Engineer: The target is 4-oxalocrotonate tautomerase from Hyphomicrobiales: MSTNTQTTEKFIVIPYRKNRRNLTAAEMRPAQTEESAKRIAGLMAERFAGVVAYAVVVDEESGDMNEPRLLASYGEVPAAQED

The starting nanobody, numbered sequentially like the target, is: QVQLQESGGGLVQAGGSLRLSCAASGRTVSDYVTGWYRQAPGKEREFVATILSPEFTIYADSVKGRFTISRDNAKNTVYLQMNSLKPEDTAVYYCAAADLLRGLFRYRKGRGFGYWGQGTQVTVSS

Analyst: All structures and mutation effects here are inferred from computed predictions, not measured.

Engineer: What do Pro54→Ala and Tyr107→Phe do to the nanobody?

Analyst: Predicted binding is about the same, so the start remains the incumbent, the design to beat. Ala54 makes a backbone hydrogen bond to target Glu27, which proline only grazes, and Phe107 meets target Met65 where tyrosine has no steady partner. These added contacts bring no evident benefit.

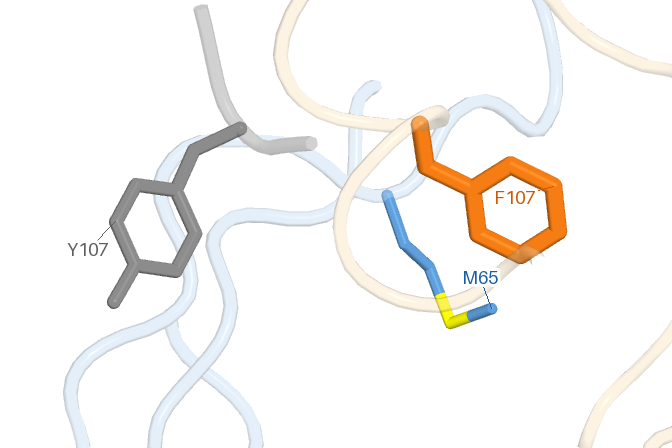
Tyr107→Phe near target Met65, with the old binder overlaid on the new pose: old side chain gray, new orange, target blue. Throughout, dashed lines are the polar contacts of just the one model drawn; a bond that most other predictions lack is treated as absent in the text.

Engineer: And Arg27→Gln with Phe56→Trp?

Analyst: There is little change in predicted binding. Binder position 27 loses only a marginal contact. Trp56 trades target Pro30 for Val56, Met65 and a hydrogen bond to Gly63's backbone, but the pose shifts and binder Phe47 and Ile58 lose contacts, perhaps cancelling the gain. The incumbent stays.

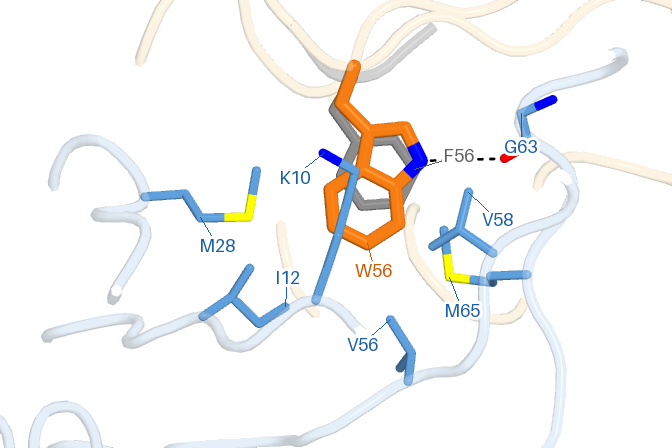
Phe56→Trp among target Lys10, Ile12, Met28 and Met65, old binder overlaid on the new pose.

Engineer: What about Gly103→Tyr?

Analyst: Predicted binding is stronger, making this the incumbent. Glycine has no steady contact, whereas tyrosine lies against target Met65 and hydrogen-bonds to the backbone of target Gly63. A ring with a polar tip plausibly suits a nonpolar side chain beside accessible backbone.

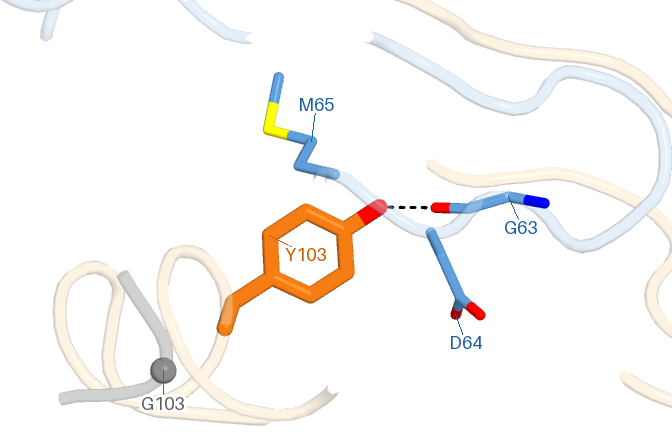
Gly103→Tyr beside target Gly63, Asp64 and Met65.

Engineer: How do Ser53→Leu and Leu104→Phe fare?

Analyst: They weaken predicted binding and are dropped. In the incumbent, Ser53 touches target Glu27 and Met28, and Leu104 touches target Ile12 and Met65. Both replacements are bulkier, so crowding is possible, but the new pose is too uncertain to show a cause.

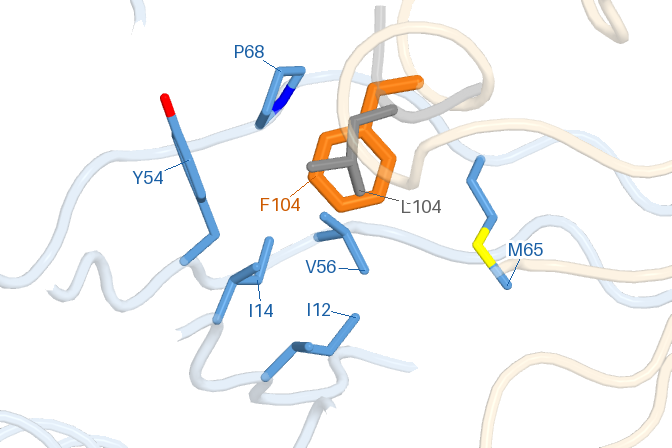
Leu104→Phe with target Ile12, Tyr54, Val56 and Met65.

Engineer: Phe105→Tyr with Arg106→Leu?

Analyst: The incumbent stays, as predicted binding is weaker. Phe105 contacts target Tyr54, Pro68, Ala80 and Gln81, while tyrosine keeps only Ala80. Leucine, being uncharged, also gives up arginine's salt bridge to target Asp64. Either loss could matter.

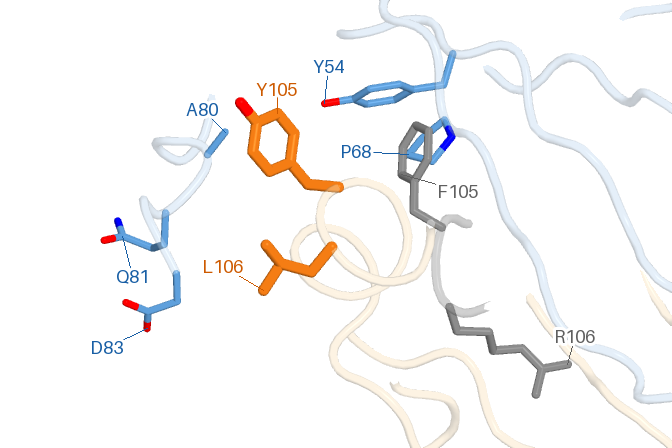
Phe105→Tyr and Arg106→Leu near target Tyr54, Pro68, Ala80 and Asp83, old binder overlaid on the new pose.

Engineer: What happens with Leu101→Phe and Tyr103→Lys?

Analyst: Weaker binding is predicted, so neither is kept. Phe101 retains leucine's contact with target Pro78 and adds Tyr16, Leu23 and Ala25, but Lys103 loses tyrosine's hold on target Gly63 and Met65. The pose also shifts, and the two mutations' effects cannot be separated.

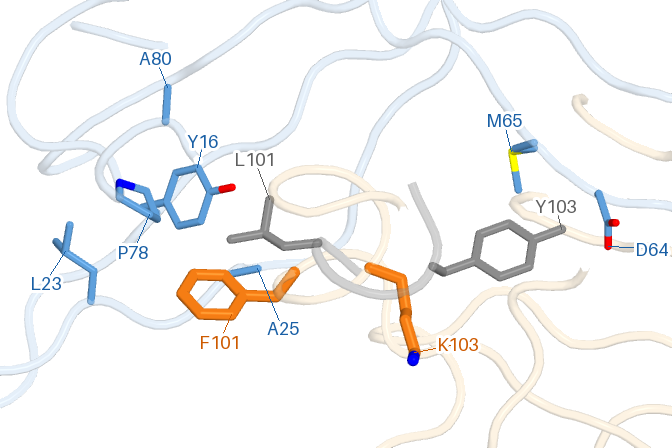
Leu101→Phe and Tyr103→Lys with target Tyr16, Leu23, Met65 and Pro78.

Engineer: And Tyr103→Ser with Phe105→Thr?

Analyst: Predicted binding holds about level, leaving the incumbent in place. Ser103 only brushes target Met65, and Thr105 keeps just target Ala80. Elsewhere, binder Asn73 gains a hydrogen bond to target Glu27, and binder Arg106 a salt bridge to target Asp83. These may compensate; evidently neither ring is indispensable.

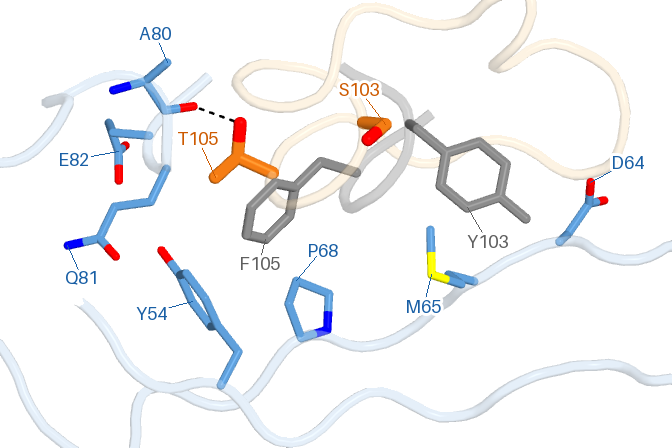
Tyr103→Ser and Phe105→Thr with target Tyr54, Met65, Pro68 and Ala80.

Engineer: What does Ile58→Thr do?

Analyst: It makes predicted binding weaker and is set aside. The binder's isoleucine rests against target Val58 and Glu60, while threonine scarcely reaches that valine. A smaller, more polar side chain probably covers this patch less well.

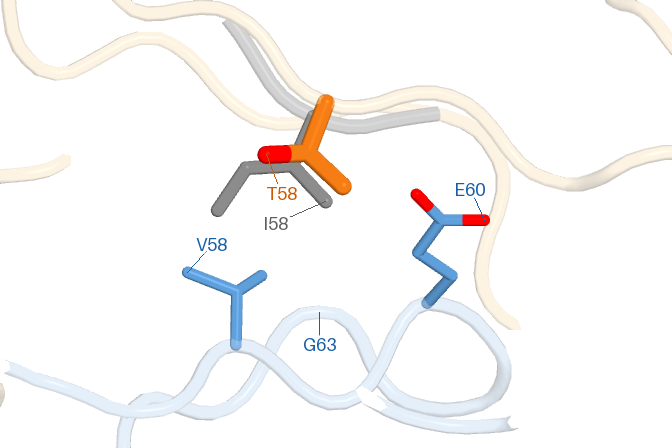
Ile58→Thr beside target Val58, Glu60 and Gly63.

Engineer: How about Ser53→Ile?

Analyst: Predicted binding is weaker, so serine stays. Isoleucine touches target Met28 and Pro30 instead of Glu27 and Met28. Meanwhile binder Leu52 and Phe56 lose target Met28, and binder Glu55 loses target Pro30, suggesting that the larger side chain displaces its neighbours.

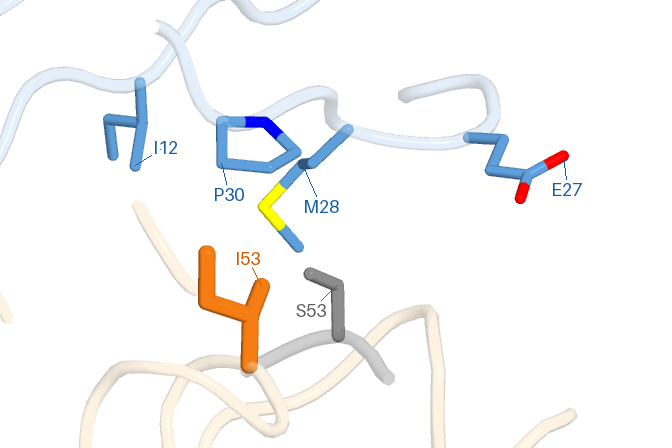
Ser53→Ile near target Glu27, Met28 and Pro30.

Engineer: Asp31→Thr together with Leu104→Ile?

Analyst: This design has stronger predicted binding and becomes the incumbent. Thr31 settles against target Ala25, which aspartate only skims. Ile104 keeps target Ile12 and Met65 and adds Tyr54 and Val56. Its different branching may fit these hydrophobic strand residues better, though either mutation could be responsible.

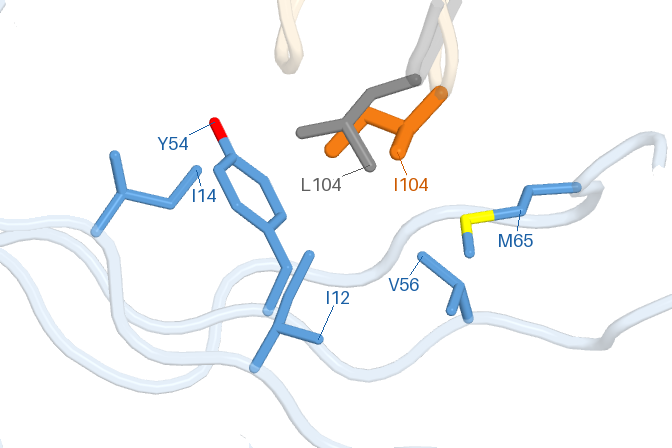
Leu104→Ile among target Ile12, Tyr54, Val56 and Met65.

Engineer: What about Arg102→His?

Analyst: Predicted binding barely moves, and arginine is retained. Histidine loses the salt bridge to target Asp83, while binder Arg106 gains one to target Asp64. One may offset the other, or the original bridge may contribute little.

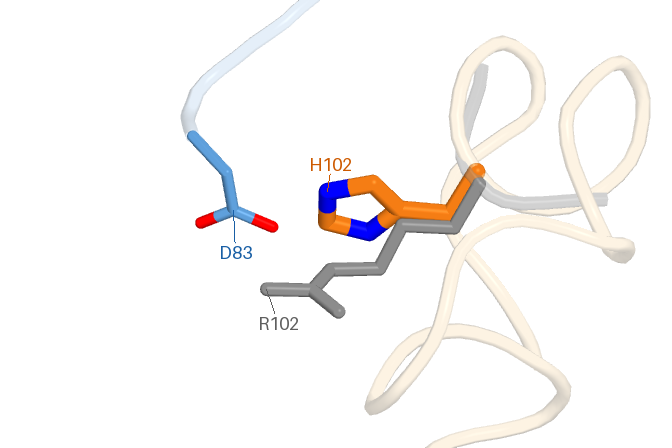
Arg102→His with target Asp83.

Engineer: And Leu52→Phe?

Analyst: The prediction is weaker binding, so leucine remains. Both side chains contact target Met28 and Met65, and the contacts do not explain the difference.

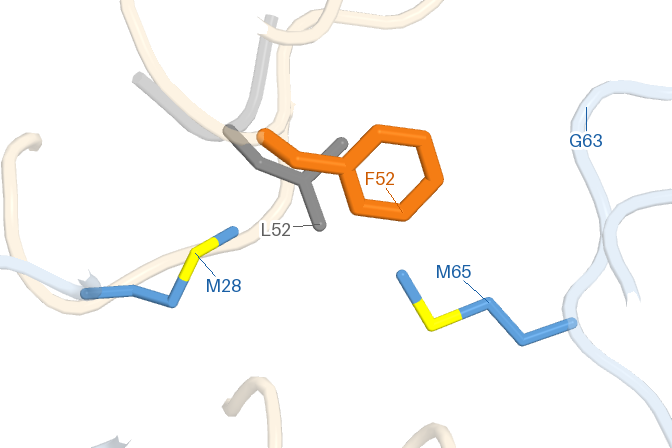
Leu52→Phe beside target Met28, Gly63 and Met65.

Engineer: How does Leu100→Tyr fare?

Analyst: Predicted binding strengthens, giving a new incumbent. Tyrosine keeps leucine's contacts with target Ile14 and Met28 and also reaches Ala25. The broad ring probably covers this nonpolar patch more fully, even though binder Leu101 loses target Ile14.

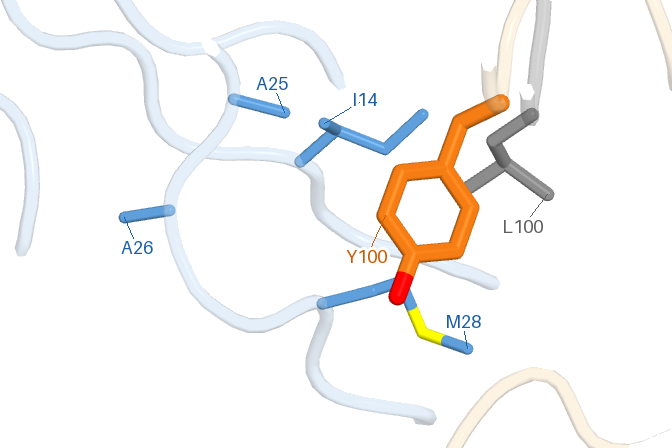
Leu100→Tyr with target Ile14, Ala25 and Met28.

Engineer: Ser30→Tyr with Tyr107→Gln?

Analyst: Stronger binding is predicted, and both join the incumbent. Tyr30 lies against target Ala26 and Glu27, which serine hardly touches. Tyr107 here hydrogen-bonds to the backbone of target Ser62; glutamine instead bonds to target Asp64 and pairs backbone to backbone with Met65. That pairing may secure the binder's CDR3 loop along the strand, but neither mutation is isolated.

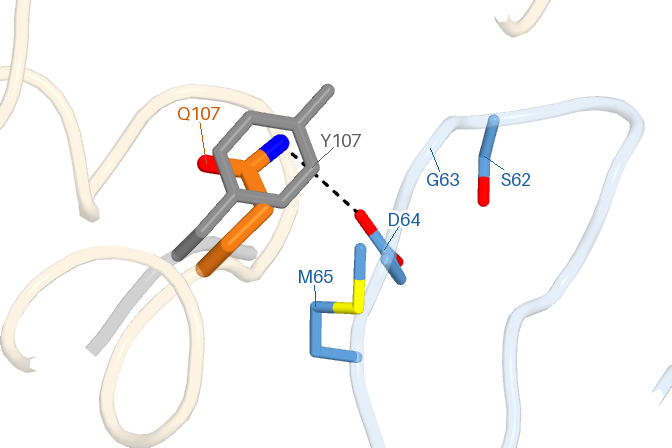
Tyr107→Gln alongside target Ser62, Gly63, Asp64 and Met65.

Engineer: What follows from Tyr100→Thr and Tyr103→Asp?

Analyst: Predicted binding is far weaker, so both tyrosines stay. Neither replacement makes a steady contact: position 100 lets go of target Ile14, Ala25 and Met28, and position 103 of target Gly63 and Met65. Uncovering both patches is the likely cost, and aspartate may also suit this acidic stretch of the target poorly.

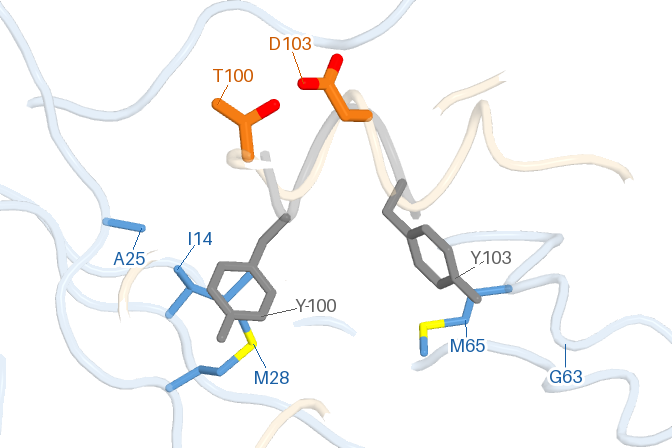
Tyr100→Thr and Tyr103→Asp with target Ile14, Ala25, Met28, Gly63 and Met65.

Engineer: And Tyr30→Ser with Lys109→Gly?

Analyst: The incumbent stands, with predicted binding essentially unchanged. Ser30 keeps target Glu27 but loses Ala26. Gly109 preserves the hydrogen bond to target Asp64, which uses the binder's backbone and needs no side chain. The result hints that Gln107 matters more than Tyr30.

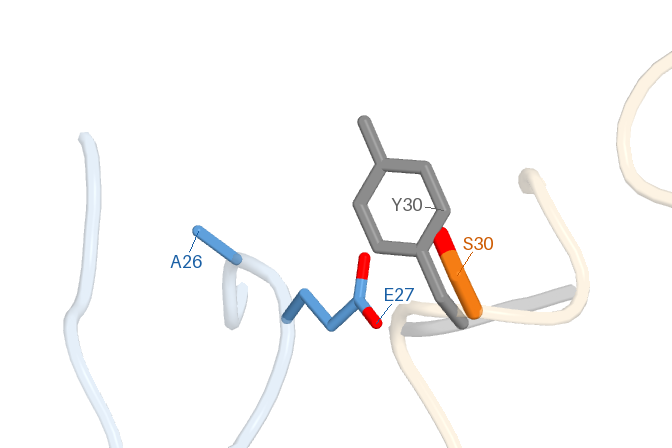
Tyr30→Ser beside target Ala26 and Glu27.

Engineer: What about Tyr30→Arg and Tyr59→Arg?

Analyst: They leave predicted binding much the same and are not adopted. Arg30 touches target Glu27 but not Ala26, and Arg59, like tyrosine, only grazes target Glu60. Neither forms a salt bridge, so placing opposite charges nearby is no guarantee of a gain.

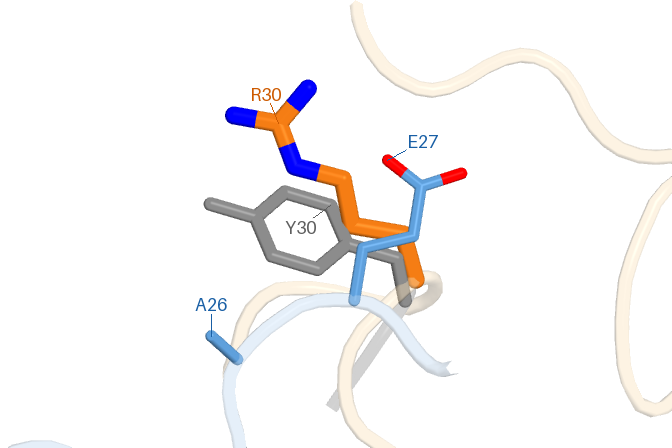
Tyr30→Arg beside target Ala26 and Glu27.

Engineer: Tyr100→Thr with Arg106→Tyr?

Analyst: Predicted binding comes out weaker, and the incumbent stays. Thr100 keeps target Ile14 but loses Ala25 and Met28. Tyr106 exchanges arginine's contact with target Asp83 for packing against target Gln81 and a hydrogen bond to its backbone. Reduced coverage at position 100 is a plausible cause, as is the lost positive charge.

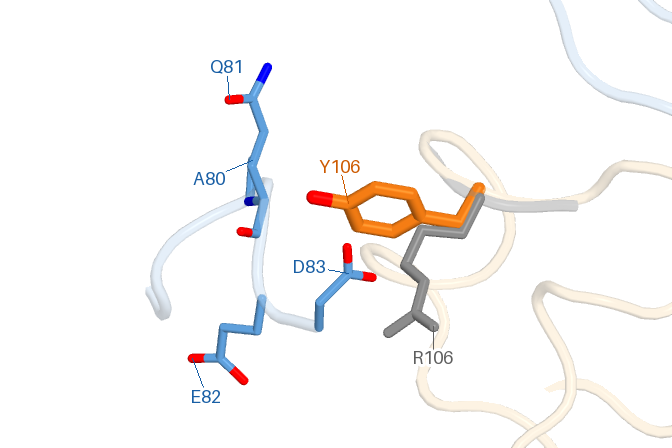
Arg106→Tyr near target Ala80, Gln81, Glu82 and Asp83.

Engineer: How do Tyr100→Met and Phe105→Arg fare?

Analyst: This pair weakens predicted binding and is dropped. Met100 holds target Ile14 and Met28 but misses Ala25. Arg105 hydrogen-bonds to target Tyr54 but loses Pro68 and Ala80. The new bond may not make up for the lost nonpolar packing.

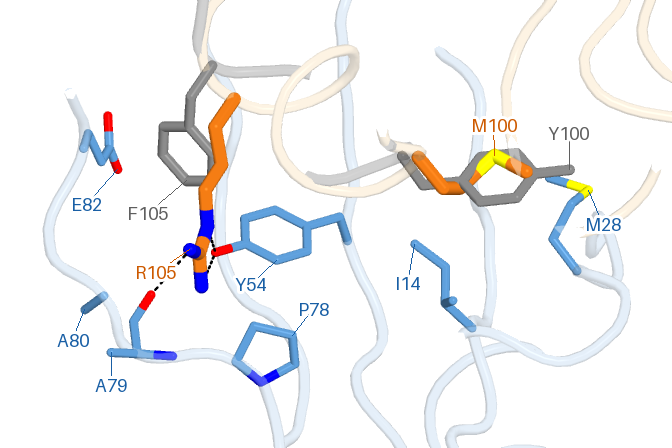
Tyr100→Met and Phe105→Arg with target Ile14, Met28, Tyr54 and Ala80.

Engineer: Which design is best overall?

Analyst: The incumbent carrying Ser30→Tyr, Asp31→Thr, Leu100→Tyr, Gly103→Tyr, Leu104→Ile and Tyr107→Gln. Its predicted binding is far stronger than the start's, and its interface is confidently modelled. Its sequence is: QVQLQESGGGLVQAGGSLRLSCAASGRTVYTYVTGWYRQAPGKEREFVATILSPEFTIYADSVKGRFTISRDNAKNTVYLQMNSLKPEDTAVYYCAAADYLRYIFRQRKGRGFGYWGQGTQVTVSS

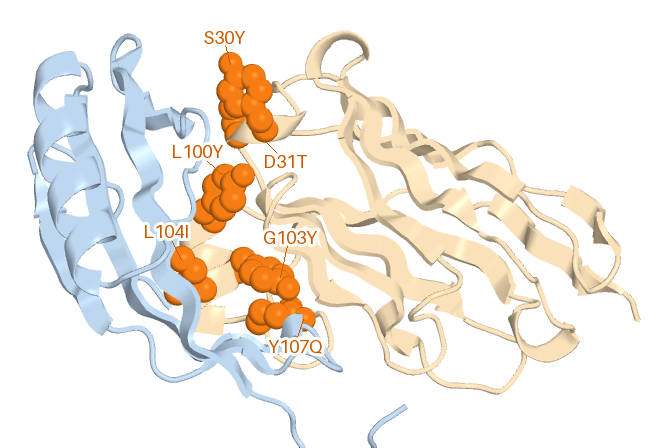
The whole final complex, target pale blue and binder pale orange, with side chains that differ from the start as orange spheres.

Engineer: So what does this target want from a binder?

Analyst: The predictions favor nonpolar coverage of its strands, edged with hydrogen bonds. The clearest gains come from binder Tyr100, across target Ile14, Ala25 and Met28, and binder Tyr103, at target Gly63 and Met65. Paired mutations also support Ile104 against target Ile12 and Val56, Thr31 at target Ala25, and Gln107 along target Asp64 and Met65. In the binder's CDR2, they favor aliphatic Leu52 and Ile58 and a small Ser53, with either phenylalanine or tryptophan at 56. Binder positions 30, 59, 102 and 109 appear more tolerant.

They disfavor extra bulk at binder positions 52 and 53, threonine at 58, and above all replacing Tyr100 and Tyr103 together with small polar or acidic residues. Phe105 and Arg106 seem worth keeping, though that evidence comes only from paired mutations, and one design does without Phe105 at no clear predicted cost.